Biochemist: A loop cysteine stands out at this site, one of three there on our target, a bacterial metal-binding protein.

The target: MKKLNALFLGTAVLMSSMLAKAEESLPTVMLYKTPACGCCTEWAKHMEKNGFKVMLHDVPSTAMYRAKAGVPQGMESCHTAFIGDYAVEGHVPAADIKRMLSEKPEGVNGLTVPGMPMGSPGMDYGDRKDAYKVISFNANGKTSVFASY

The starting minibinder: PHLSLEEFRRILRRLFREYRESRGRRTPEDFFHLFRAEMERRGFSPDEVKEKAYDFWGPFMKLVAQQ

Co-folded model of the target and the binder:
Amino acid sequence: MKKLNALFLGTAVLMSSMLAKAEESLPTVMLYKTPACGCCTEWAKHMEKNGFKVMLHDVPSTAMYRAKAGVPQGMESCHTAFIGDYAVEGHVPAADIKRMLSEKPEGVNGLTVPGMPMGSPGMDYGDRKDAYKVISFNANGKTSVFASY
Amino acid sequence: PHLSLEEFRRILRRLFREYRESRGRRTPEDFFHLFRAEMERRGFSPDEVKEKAYDFWGPFMKLVAQQ
């Protein structure tokens, strides 16, 4: 009987520690966009609504940041962001970014939503919704589906 | 080659007017490709054309959705 009580006490302590870690702040979003990209700004607002701080940088071209991010050919979008140790290309939903930050999937360098699908965050105008996928990529440019919409 | 923000907006407004005047005979994608072709004619590199086309697509589709 005394050993069972000690087991329940140990379980409660572990649950408290896990809850305390859930309050850690999210990494700042270091966003790079051209001055003309209005949808990039709308994506930044989506990220802010989901608890991220965004540092927005207007740059003449995103090409060098996209190259630094290691975004594979054919996986490009209109803006590039760096979030913690990860790169994020384009209109990726905040929920998928949070899942990546939490799960820390092995070998993943970043996520992309290629192009600018209607209905993705920051491209949500009117009734048109394009099907799209969130694609993960590794250091060698290998891709996998991370989420589907 | 160079494209000022003012000239970009002028092209955007012109292409949106043409889209509206087409009365559904032409798709927004047709105008995306027209914009790309215009950037190519101005001598922008393939990578520059792609980037400017993304700059075009967002505002263009916003206008399409608002009509």

Structural biologist: That is the target's Cys78, which faces the binder's third helix. All structures and effects on binding here are computed rather than measured.

Biochemist: The first step changes the binder's Glu29 to Gln. What does the glutamate touch?

Structural biologist: From helix 2, it forms a salt bridge with the target's Arg128. The design ranks far lower, with no reliable docking. Glutamine is similar in size but neutral, so the charge probably matters.

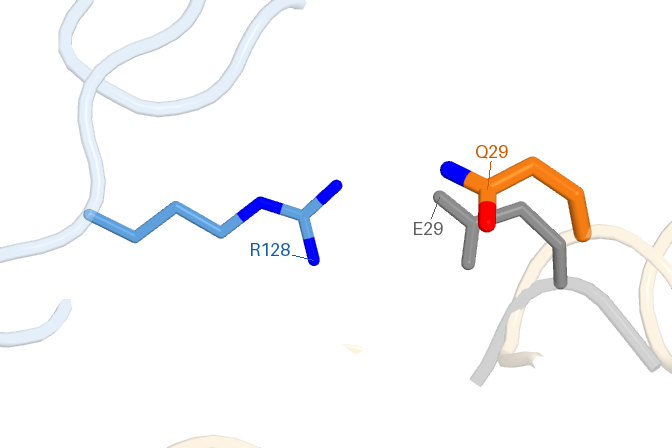
Glu29 to Gln beside Arg128, with the old side chain gray, the new one orange and target residues blue. The close-ups each come from a single predicted structure, whose polar contacts are dashed; the description keeps to bonds found in a majority of the models.

Biochemist: What about Tyr54 to Leu, in helix 3?

Structural biologist: The tyrosine hydrogen-bonds to the target's Glu76 backbone and lies against Ser77, Cys78, Gly115 and Met116. The modelled interface deteriorates sharply, leaving no trustworthy arrangement. This design may depend on the ring or its hydrogen bond.

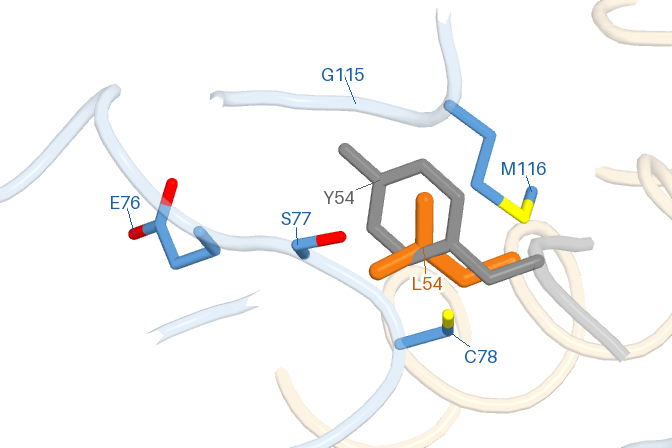
Tyr54 to Leu with the target's Glu76, Ser77, Cys78, Gly115 and Met116.

Biochemist: And Tyr54 to Val?

Structural biologist: Giving up the same contacts is computed to be strongly unfavorable, and the binder's placement becomes uncertain. Valine is probably too short for these loops, and its branching suits helices poorly.

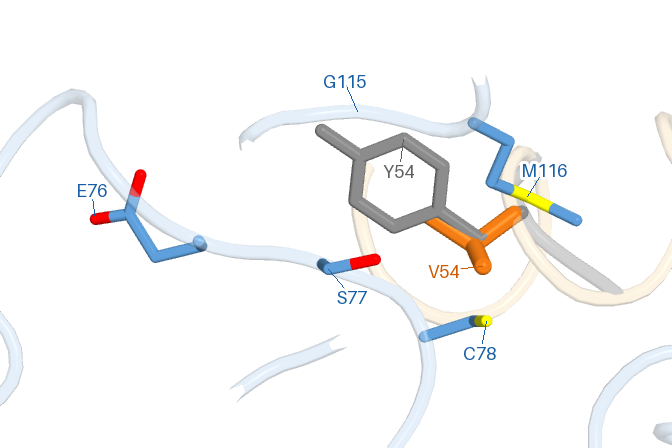
Tyr54 to Val, overlaid on the earlier pose, near the target's Glu76, Cys78 and Met116.

Biochemist: Next is Glu51 to Val, a turn earlier.

Structural biologist: The glutamate touches the target's Thr34 and hydrogen-bonds to Ser61 and Thr62, including the latter's backbone. This variant ranks far lower and has no dependable pose. Valine plausibly loses those bonds without reaching anything in exchange.

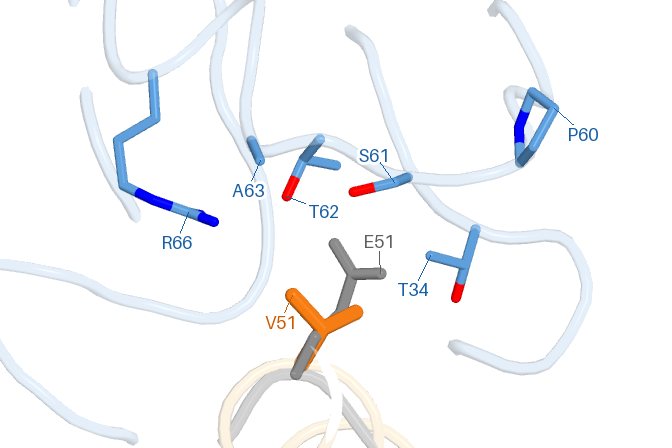
Glu51 to Val, overlaid on the earlier pose, near the target's Thr34, Ser61, Thr62 and Arg66.

Biochemist: What happens with Pro59 to Asn?

Structural biologist: This helix 3 proline makes no lasting contact with the target. The modelled interface improves greatly, making this the running best. Asn59 hydrogen-bonds to the backbone of the target's Ala36. That bond may explain the gain, though removing proline could also relax the helix.

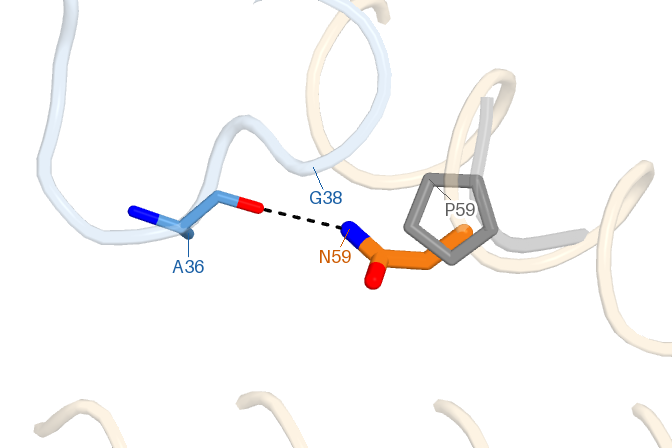
Pro59 to Asn beside the target's Ala36 and Gly38.

Biochemist: With Asn59 in place, how does Met61 to His fare?

Structural biologist: The methionine, further along helix 3, now rests against the target's Met118. The variant ranks lower. Histidine keeps that contact, but a rigid, polar ring may fit less well than a flexible, nonpolar chain.

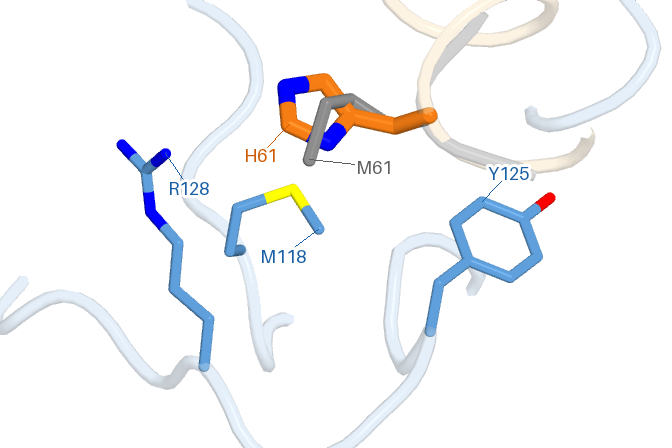
Met61 to His with the target's Met118, Tyr125 and Arg128.

Biochemist: And Asp55 to Gln, in the same helix?

Structural biologist: The aspartate hydrogen-bonds to the target's Thr34 and touches Ala36. The edit is computed to be highly unfavorable, and no convincing complex emerges. Glutamine is longer and uncharged, and both differences could disturb that bond.

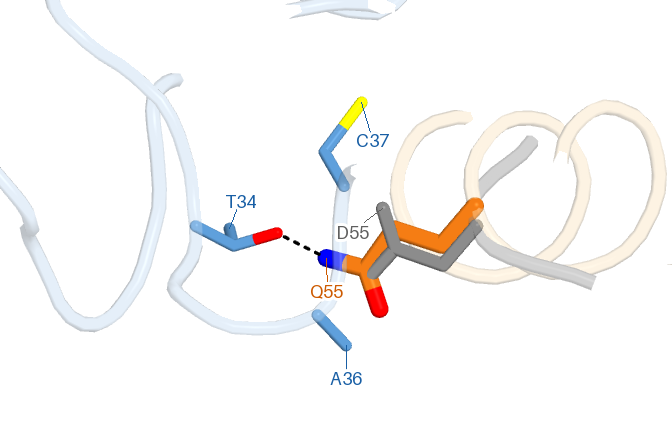
Asp55 to Gln beside the target's Thr34, Ala36 and Cys37.

Biochemist: What about Glu51 to Met?

Structural biologist: This replaces the glutamate's contacts with the target's Thr34, Ser61 and Thr62. It ranks higher and becomes the running best. Met51 lies against the target's Arg66, perhaps using reach that valine lacks, although valine was tried before Asn59. Elsewhere, the binder's Leu5 gains the target's Pro35, while the binder's Trp57 loses the target's Met116.

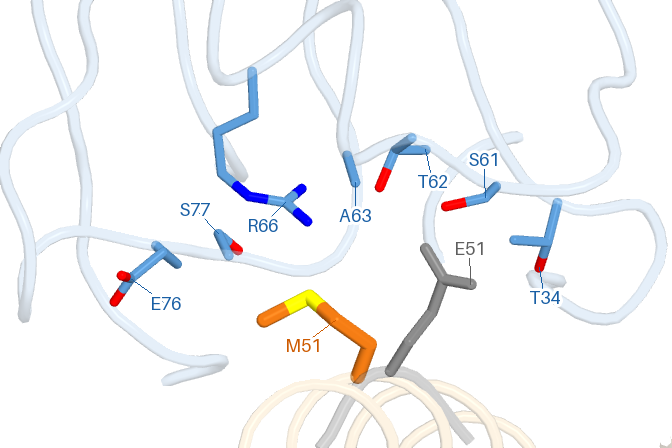
Glu51 to Met with the target's Thr34, Ser61, Thr62, Arg66 and Glu76.

Biochemist: Now Lys62 to Asp, late in helix 3.

Structural biologist: The lysine leans on the target's Tyr125. Here the modelled interface deteriorates severely, and the docking is unreliable. Aspartate lacks the long carbon chain to cover that ring, and the target's nearby Glu42 may repel it.

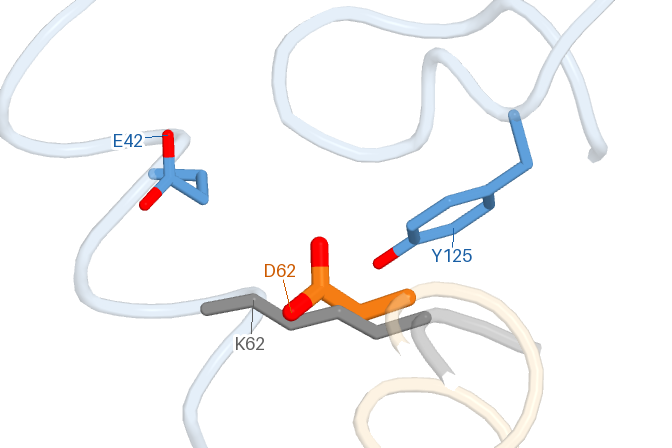
Lys62 to Asp with the target's Glu42 and Tyr125.

Biochemist: How does Tyr54 to Leu do alongside Asn59 and Met51?

Structural biologist: The tyrosine still touches the target's Ser77, Cys78, Gly115 and Met116, but its hydrogen bond is gone. The ranking is essentially unchanged, so tyrosine stays. Leucine covers the same residues. Presumably the improved interface can absorb an edit that the starting one cannot.

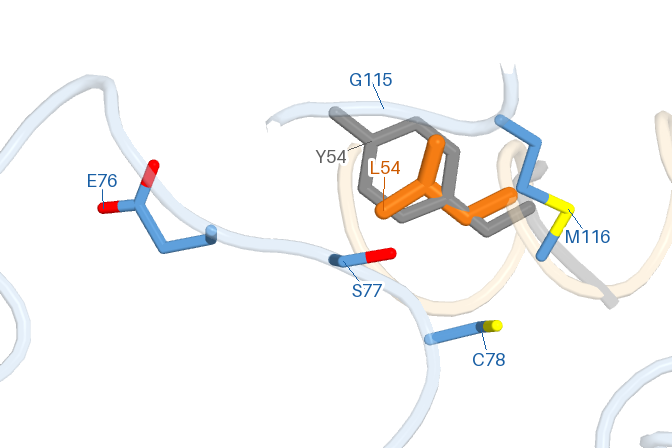
Tyr54 to Leu near the target's Ser77, Cys78, Gly115 and Met116.

Biochemist: And Asp55 to Asn?

Structural biologist: Again the aspartate's partners are the target's Thr34 and Ala36. The edit is computed to be unfavorable. Asparagine retains both, though the binder's Leu5 loses the target's Pro35. Since glutamine fares worse still, I infer that both short length and negative charge help.

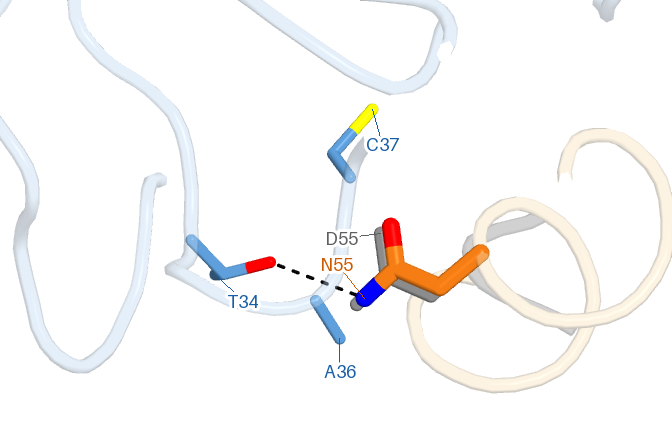
Asp55 to Asn beside the target's Thr34, Ala36 and Cys37.

Biochemist: What does Met51 to Phe do?

Structural biologist: The methionine lies along the target's Arg66. The modelled interface holds about steady, and Met51 remains. Phenylalanine touches both Arg66 and Glu76, suggesting that either large nonpolar side chain suffices.

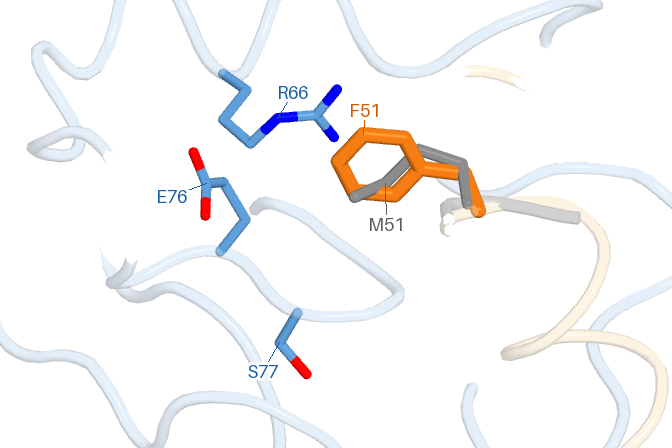
Met51 to Phe with the target's Arg66, Glu76 and Ser77.

Biochemist: And Lys62 to Pro?

Structural biologist: That removes the lysine from the target's Tyr125. The design ranks far lower, without a credible pose. Like aspartate, proline lacks lysine's reach and positive charge, and it may also distort the helix.

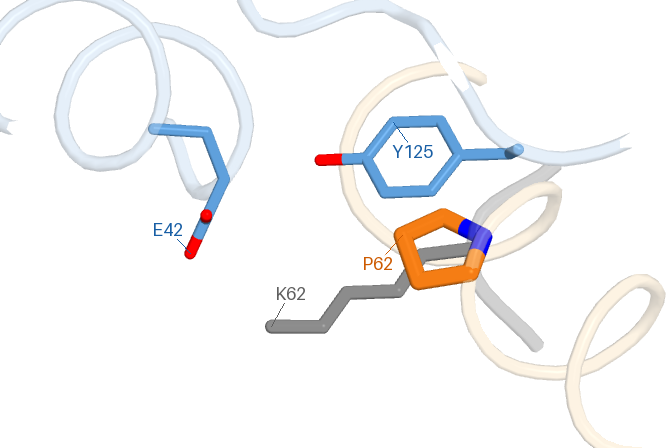
Lys62 to Pro with the target's Glu42 and Tyr125.

Biochemist: What about Tyr54 to Phe?

Structural biologist: The tyrosine sits on the target's Ser77, Cys78, Gly115 and Met116. Removing its hydroxyl is computed to be favorable, giving a new running best. Phe54 keeps those contacts and also touches Glu76. Possibly the ring fills the space better than leucine, while a hydroxyl with no target partner is a burden.

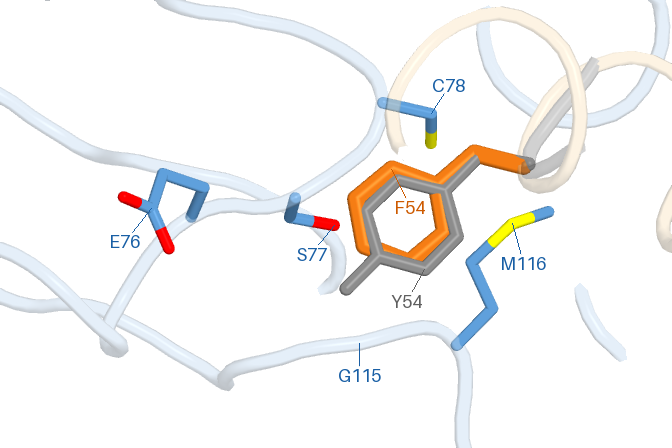
Tyr54 to Phe with the target's Glu76, Ser77, Cys78, Gly115 and Met116.

Biochemist: And Glu40 to Arg, in helix 2?

Structural biologist: The glutamate has no persistent target partner. The design ranks about level, so Glu40 stays. Arginine finds no partner either, which probably explains why reversing the charge matters so little.

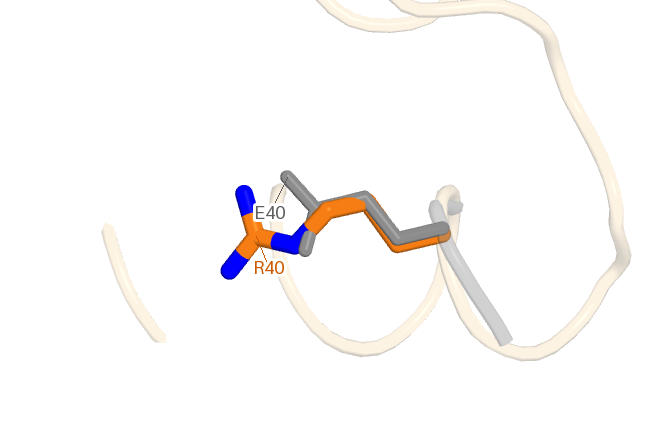
Glu40 to Arg, with no target residue close enough to be drawn.

Biochemist: What comes of Met61 to Phe?

Structural biologist: The methionine contacts the target's Met118. The modelled interface deteriorates drastically, with no reliable placement. Taken with histidine, this suggests that rigid rings fit poorly here, the larger one especially.

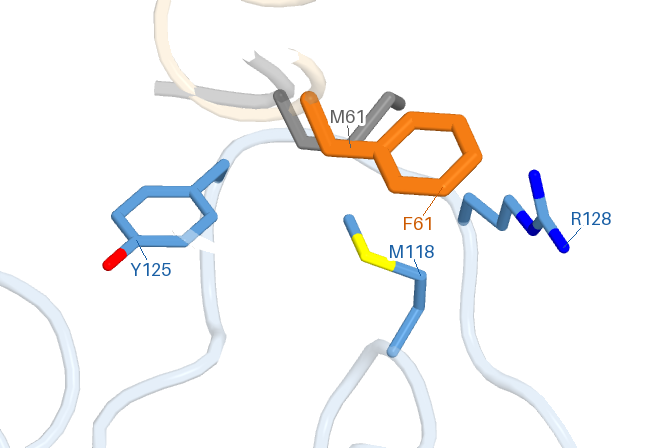
Met61 to Phe with the target's Met118, Tyr125 and Arg128.

Biochemist: Which design is best overall?

Structural biologist: The one combining Pro59 to Asn, Glu51 to Met and Tyr54 to Phe. It ranks far higher than the start, and its interface is predicted with confidence.

Its sequence: PHLSLEEFRRILRRLFREYRESRGRRTPEDFFHLFRAEMERRGFSPDEVKMKAFDFWGNFMKLVAQQ

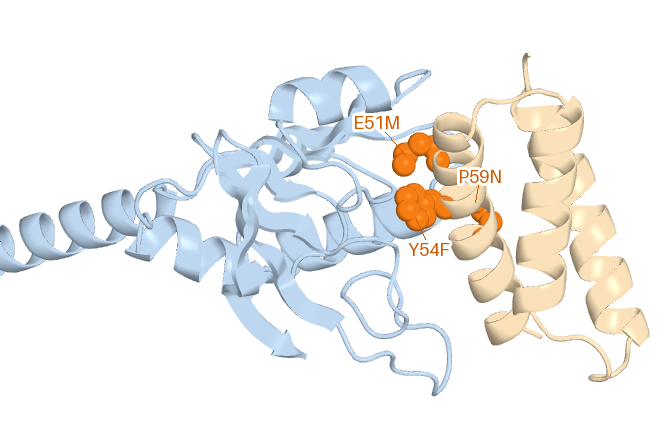
The whole final complex, with the target pale blue, the binder pale orange and the changed side chains as orange spheres.

Biochemist: So what does this target want from a binder?

Structural biologist: The predictions favor an interface carried mostly by helix 3. Its nonpolar contacts are Phe54 against the target's Cys78 and neighboring loops, methionine or phenylalanine at 51 against Arg66, and flexible Met61 against Met118. They also favor short polar side chains, Asp55 for the target's Thr34 and Asn59 for the Ala36 backbone, along with long Lys62 on Tyr125 and, from helix 2, charged Glu29 for Arg128. The binder's Leu5, Phe8, Lys50 and Ala65 make contacts too, but are untested.

They disfavor neutral amides at 29 and 55, rings at 61, proline at 59 or 62, and aspartate at 62. Valine at 51 or 54 is also disfavored, at least in the starting design, and leucine at 54 is tolerated only once the surrounding interface has improved.